The target is a KTSC domain-containing protein from Hyphomicrobiales.

Target sequence: MSQAIIIEISGTTAGIIVGSPGNFRFFSSEPAFDRLDGRTFHSAEQARRTAAAHRTAQAPRKDARKAA

Starting nanobody, numbered sequentially along its chain: EVQLVESGGGLVQPGGSLRLSCAASGFTFSDYNMYWVRQAPGKGLEWVSEISGSNGDTKYPQSVRGRFTISRDNAKNTLYLQMNSLRPEDTAVYYCAKSTKISGTGDGSYGVLVRGQGTLVTVSS

Computed backbone of the complex, before any changes:
Amino acid sequence: MSQAIIIEISGTTAGIIVGSPGNFRFFSSEPAFDRLDGRTFHSAEQARRTAAAHRTAQAPRKDARKAA
Amino acid sequence: EVQLVESGGGLVQPGGSLRLSCAASGFTFSDYNMYWVRQAPGKGLEWVSEISGSNGDTKYPQSVRGRFTISRDNAKNTLYLQMNSLRPEDTAVYYCAKSTKISGTGDGSYGVLVRGQGTLVTVSS
Repeated sequence: MSQAIIIEISGTTAGIIVGSPGNFRFFSSEPAFDRLDGRTFHSAEQARRTAAAHRTAQAPRKDARKAA
Repeated sequence: EVQLVESGGGLVQPGGSLRLSCAASGFTFSDYNMYWVRQAPGKGLEWVSEISGSNGDTKYPQSVRGRFTISRDNAKNTLYLQMNSLRPEDTAVYYCAKSTKISGTGDGSYGVLVRGQGTLVTVSS
């Protein structure tokens, strides 16, 4: 059965996934998550974790990479 | 029992307007984000709009932005979708939907959408 599941990060909707377990497609609802638009995910939890990690990567960069 | 009953669909010419309504019951309407989703013939579900239960913020995909407006009347337990500048590609069954999770409770959470039976909108000359 096809489902629509809302992915919420920090109290706001990051996107909506549509499909079924093993094959959910992500629809971005925020510009910050547009890079995830159209990606597929195995589960709602995988989508949530990916969106949360993506939002952290979009924050101002604080972990200066050690060159070398 | 959660009930979502959509109305206001019909036949409209391209460029026309329609206003959809959704009567909600069986839950505390103001606690939840509400959604419109649609399904065109032979296609999968498509998200159309979201309105936040916690602060009233609205969100739209690019395909409808500037043409559709979601609103809610918490005193009447009613959700609305004002559709302007309708195009043939807007033809679909439109569903009112709620999340299973209360608005703004996220610490990285998710909710499944529960939808009504839908109202048909046909945009044709």

All structures and binding changes here are computed predictions, not measurements.

Q: What does Gly104Arg + Val112Ala do in the binder's CDR3 loop?

A: Predicted binding is essentially unchanged, so the starting design remains the running best. Gly104 only grazes the target's Glu8 and Gly11, and arginine grazes Glu8 without forming a salt bridge. Valine and alanine at 112 both brush the target's Ala4 and Ile5. Nearby, the loop gains backbone hydrogen bonds to the target's Arg48 and Ser10, with no evident net benefit.

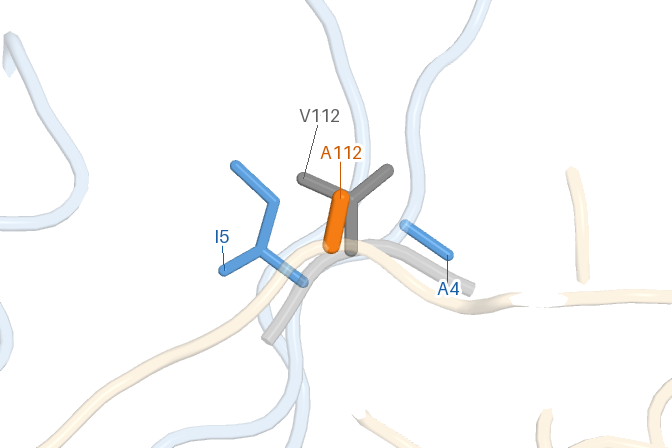
Val112Ala beside the target's Ala4 and Ile5, with the old side chain gray, the new one orange and target residues blue. The close-ups each come from a single predicted structure, whose polar contacts are dashed; the description keeps to bonds found in a majority of the models.

Q: How does Tyr110Trp + Gly111Phe, also in CDR3, fare?

A: Predicted binding is improved, and this becomes the running best. Trp110 keeps tyrosine's packing against the target's Ile5 and Ala44, trades Ile7 for Arg48, and hydrogen-bonds to Glu45. Phe111 keeps glycine's backbone pairing with the target's Ile6 and adds a ring that rests on Ile6 and Glu8. The added aromatic surface probably outweighs the lost packing between the binder's Glu50 and the target's Thr13, though neither substitution can be credited alone.

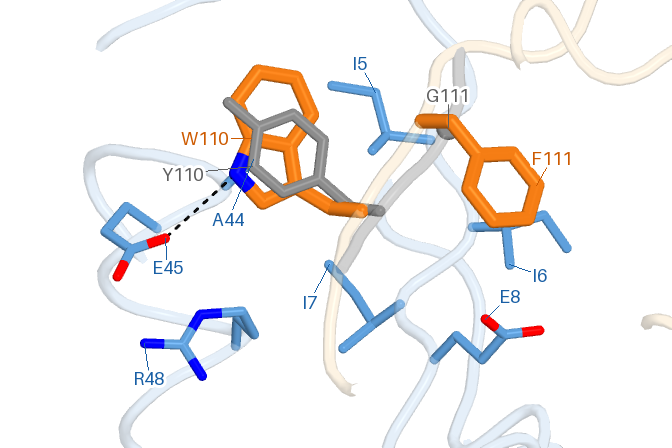
Tyr110Trp + Gly111Phe among the target's Ile5, Ile6, Glu8, Ala44, Glu45 and Arg48.

Q: What about Tyr35Trp + Phe111Ile?

A: This pair is predicted to impair binding. In the running best, Tyr35 of CDR1 and Phe111 both lean on the target's Ile6. The variant cannot be placed reliably on the target, so its contacts are unknown, but enlarging one side chain and reshaping the other may spoil their shared fit.

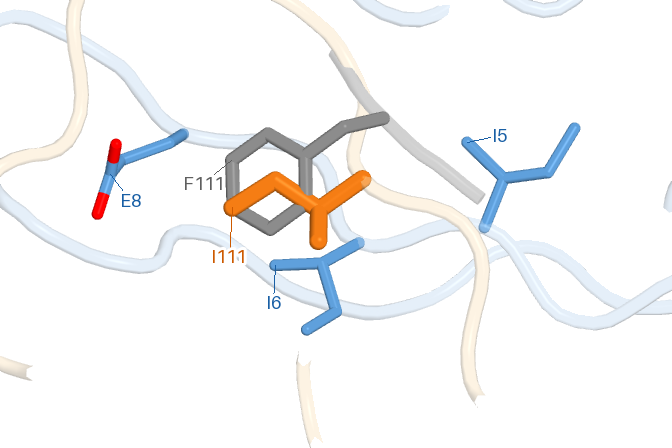
Phe111Ile near the target's Ile5, Ile6 and Glu8.

Q: What happens with Ser109Pro + Trp110Tyr?

A: Predicted binding is reduced. The binder's Ser109 pairs its backbone with that of the target's Glu8, and proline, lacking an amide hydrogen, is generally poor at such pairing. Tyrosine also removes the indole that reaches the target's Glu45. Either could matter, since no dependable pose emerges.

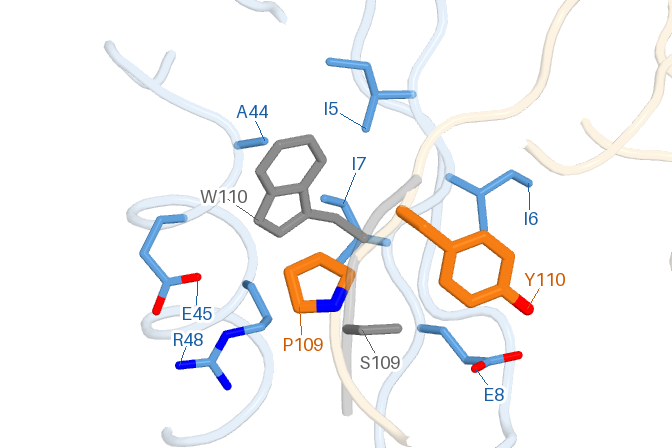
Ser109Pro + Trp110Tyr laid onto the earlier design's pose, near the target's Ile5, Glu8, Glu45 and Arg48.

Q: How does Asp107Leu + Phe111Val compare with the running best?

A: It is expected to reduce affinity, and its position on the target is uncertain. The binder's Asp107 has no consistent contact at this stage, whereas Phe111 covers the target's Ile6 and Glu8. Valine may be too short to do the same, although leucine could also disturb the loop.

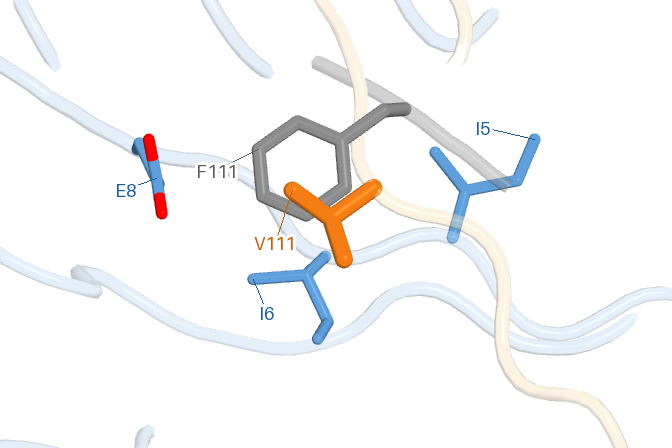
Phe111Val beside the target's Ile5, Ile6 and Glu8.

Q: What is the effect of Lys59Leu + Trp110Arg?

A: Predicted binding is sharply reduced, with no trustworthy pose. Leucine cannot make the hydrogen bond that Lys59, in CDR2, offers the backbone of the target's Gly11. Arginine at 110 might seem a match for the target's Glu45, but it replaces a ring packed against Ile5, Ala44 and the positively charged Arg48, probably an awkward setting for another positive charge.

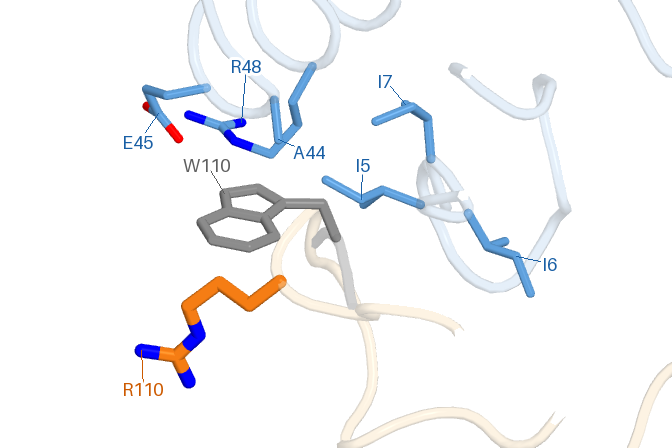
Trp110Arg among the target's Ile5, Ala44, Glu45 and Arg48.

Q: What does Thr100Asp + Thr105Ser do in CDR3?

A: The pair is expected to enhance affinity and joins the running best. Neither threonine holds a lasting contact with the target, and nor does Asp100. Ser105, however, hydrogen-bonds to the target's Arg48. A small hydroxyl group meeting this hydrogen-bond donor is a plausible source of the gain, but an indirect effect of Asp100 remains possible.

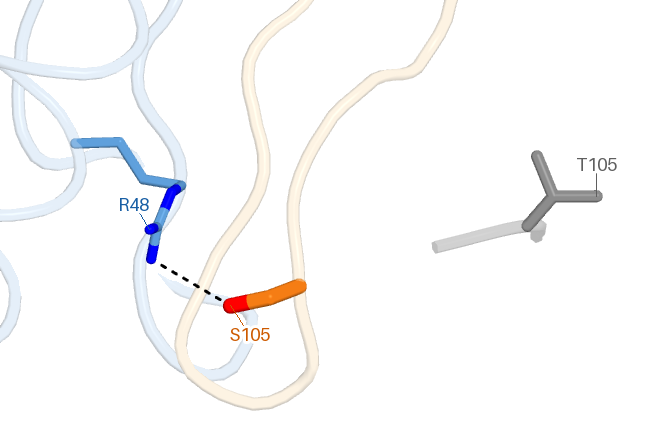
Thr105Ser and the target's Arg48, with the old binder laid onto the new pose.

Q: And Ser99Thr + Lys101Thr + Gly104Ser?

A: These CDR3 substitutions are predicted to boost binding, and all three are carried into the running best. Their contacts do not explain why. Positions 99 and 101 have no regular target partner before or after, and 104 loses its faint touch on the target's Arg48.

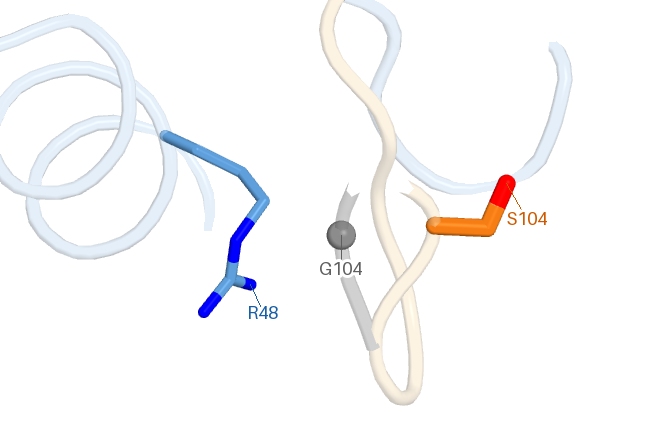
Gly104Ser near the target's Arg48.

Q: How does Ser109Gln + Phe111Tyr fare?

A: Predicted binding is greatly reduced. Both positions keep their backbone bonds, and Tyr111 retains the packing while adding a hydrogen bond to the target's Glu8. Farther away, the binder's Trp47 leaves the target's Thr13, which now hydrogen-bonds to the binder's Glu50, and the binder's Lys59 trades the target's Gly11 for a salt bridge with Glu30. These contacts give no clear reason for the drop, and they show that new polar bonds need not mean better predicted binding.

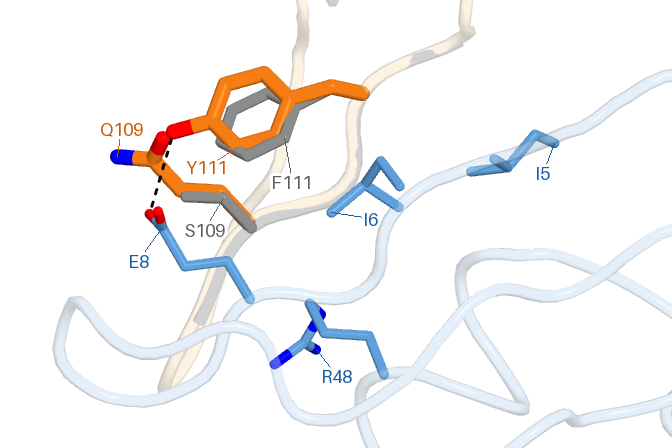
Ser109Gln + Phe111Tyr with the target's Ile5, Ile6, Glu8 and Arg48.

Q: What comes of Ser109Tyr + Phe111Trp + Val112Leu?

A: The combination is predicted to impair binding severely. Backbone pairing survives, and Trp111 still lies against the target's Ile6 and Glu8, but Leu112 meets the target's Gln3 where valine rests on Ile5. The binder's Trp47 and Lys59 again lose their respective contacts with the target's Thr13 and Gly11. The extra bulk may change how the nanobody sits.

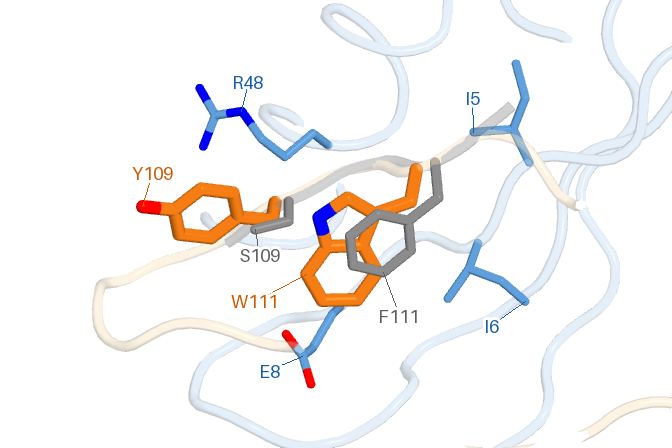
Ser109Tyr + Phe111Trp beside the target's Ile5, Ile6, Glu8 and Arg48.

Q: What about Asp107Ser + Ser109Thr + Trp110Phe?

A: A large loss of affinity is expected, and the variant has no well-defined pose. In the running best, Asp107 now forms salt bridges with the target's Arg48 and Arg55, which neutral serine cannot replace. Phenylalanine lacks the ring nitrogen with which Trp110 bonds to the target's Glu45, and threonine adds a branch where Ser109 pairs with the target's Glu8. Any of these may contribute.

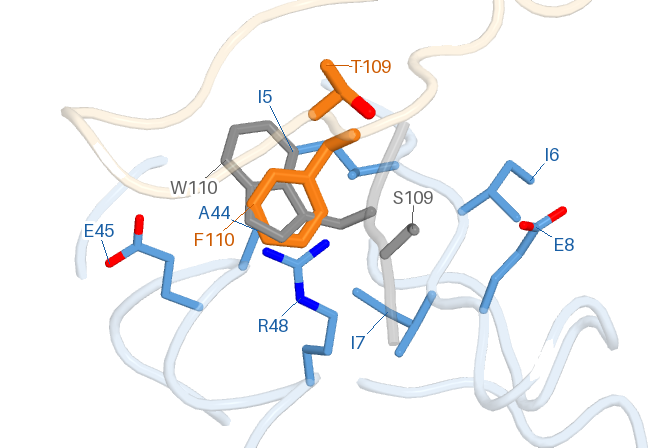
Ser109Thr + Trp110Phe near the target's Ile5, Glu8, Ala44, Glu45 and Arg48.

Q: What happens with Tyr35Met + Ser109Tyr?

A: This variant is predicted to diminish binding substantially. It removes a CDR1 ring from the target's Ile6 and puts a large one where the binder's backbone pairs with the target's Glu8. Lost packing and crowding are both possible, but the modelled complex is too uncertain to tell.

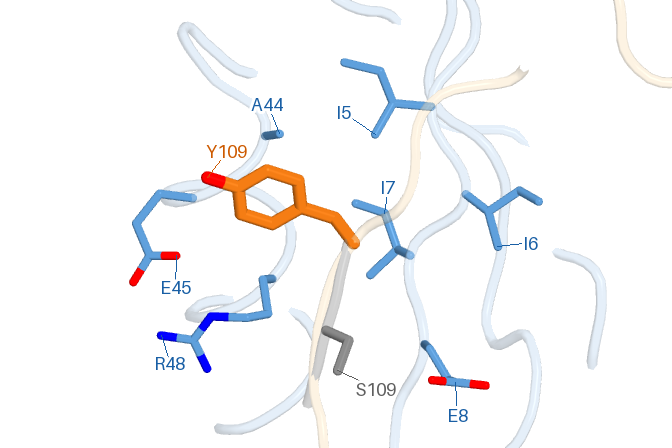
Ser109Tyr with the target's Ile7, Glu8 and Arg48 and their neighbors.

Q: How does Tyr35Pro + Ser105Asp + Leu113Val turn out?

A: Predicted binding is much reduced, and no reliable placement is found. In the running best, Tyr35 contacts the target's Ile6, while Leu113 covers Ala4 and Ile6 and pairs with Ala4's backbone. Proline and the shorter valine may erode that hydrophobic cluster. Aspartate could suit the target's Arg48, which Ser105 now bonds through its backbone, but its own effect cannot be separated.

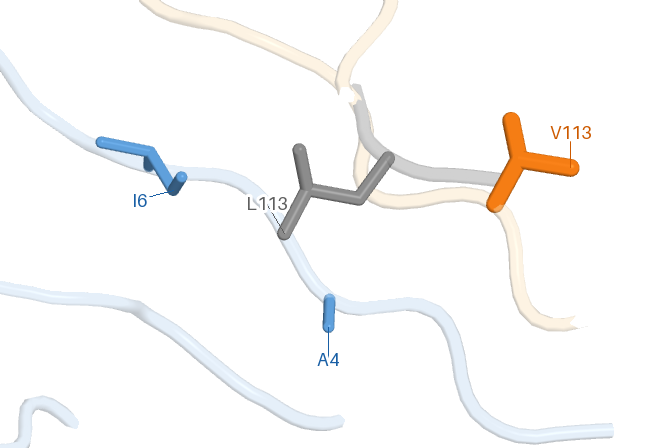
Leu113Val beside the target's Ala4 and Ile6.

Q: What does Ser109His + Val112Tyr do?

A: It is expected to reduce affinity. His109 preserves the backbone pairing with the target's Glu8, and Tyr112 reaches the target's Gln3 as well as Ile5. Yet the nanobody shifts, and its Trp47, Glu50 and Lys59 rearrange their contacts much as with Ser109Gln + Phe111Tyr. The larger side chains may fit only at a cost elsewhere.

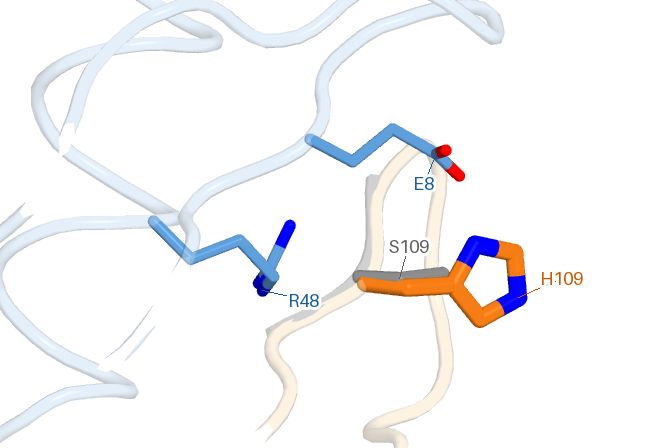
Ser109His near the target's Glu8 and Arg48.

Q: And Tyr35Trp + Ser109Asp + Val112Trp?

A: Predicted binding is strongly reduced. Trp35 still meets the target's Ile6, and Trp112 adds the target's Gln3 to its Ile5 contact. Asp109 keeps the backbone pairing but brings a negative charge close to the target's Glu8, which is probably unfavorable. The pose also moves, and the binder's Lys59 loses its bond to the target's Gly11.

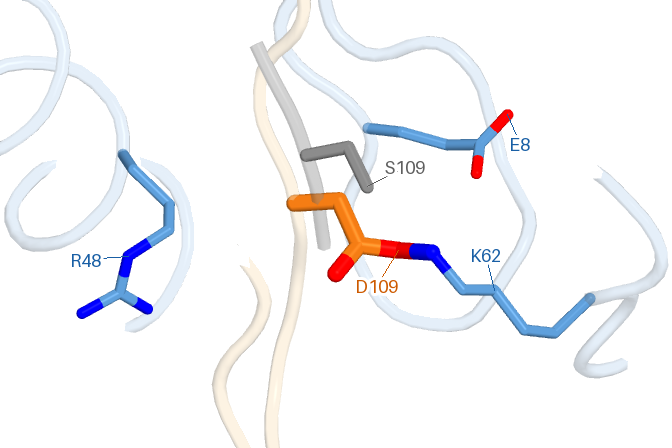
Ser109Asp with the target's Glu8, Arg48 and Lys62.

Q: What is the effect of Phe111Ser + Val112Ile?

A: The pair is predicted to impair binding. Ile112 sits against the target's Ile5 just as valine does. Ser111 keeps the backbone bond but gives up the packing on the target's Ile6 and Glu8, the likelier cause. The binder's Trp110 also loses its hydrogen bond to the target's Glu45, while Ser105 gains packing against the target's Arg48.

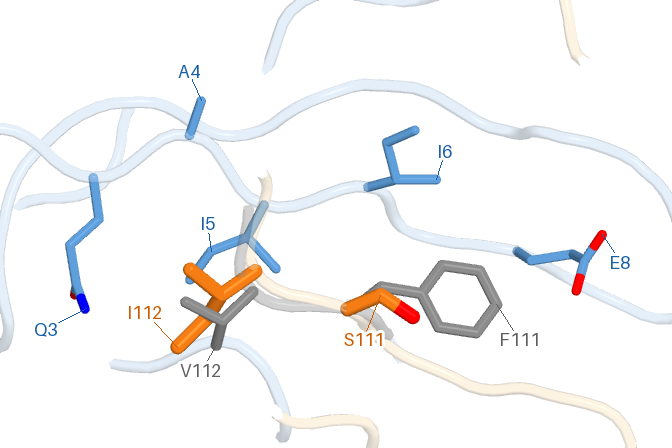
Phe111Ser + Val112Ile along the target's Gln3, Ala4, Ile5, Ile6 and Glu8.

The best design overall carries Ser99Thr + Thr100Asp + Lys101Thr + Gly104Ser + Thr105Ser + Tyr110Trp + Gly111Phe. Its predicted binding is far better than the starting design's, with moderate confidence in the modelled interface.

Final sequence: EVQLVESGGGLVQPGGSLRLSCAASGFTFSDYNMYWVRQAPGKGLEWVSEISGSNGDTKYPQSVRGRFTISRDNAKNTLYLQMNSLRPEDTAVYYCAKTDTISSSGDGSWFVLVRGQGTLVTVSS

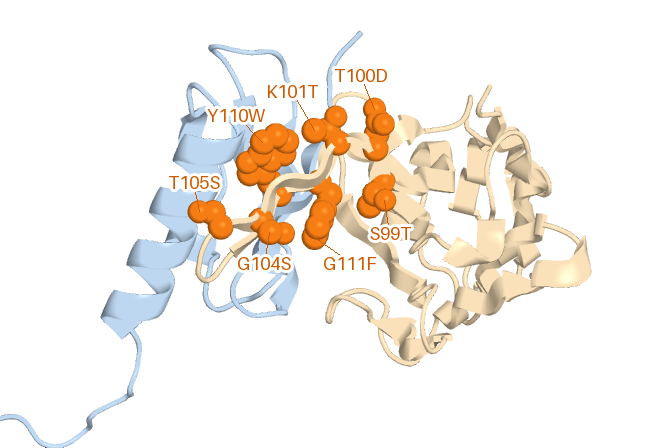
The final complex, with the target pale blue, the binder pale orange and side chains that differ from the start as orange spheres.

For this target, the predictions favor a CDR3 that lies along the target's strand from Ala4 to Glu8, pairing backbones through binder positions 109, 111 and 113. They favor tryptophan at 110, which packs between that strand and the helix while bonding to the target's Glu45, together with phenylalanine at 111. The binder's Tyr35 and Leu113 complete the hydrophobic cover over the target's Ile6. The target's Arg48 and Arg55 appear to suit an acidic residue at binder position 107, with a small polar one at 105 beside Arg48. Outside CDR3, the binder's Trp47 rests on the target's Thr13, Ile16 and Ser29, and its Lys59 bonds to the target's Gly11.

The predictions also favor keeping serine at binder position 109 and a compact residue such as valine at 112. Every variant that replaces Tyr35, Ser109, Trp110 or Phe111, or enlarges Val112, has reduced predicted binding, although these substitutions always come in combinations, so individual blame is an inference. The changes to avoid seem to be further bulk along the paired strand, proline or negative charge at 109, and loss of the rings around the target's Ile6.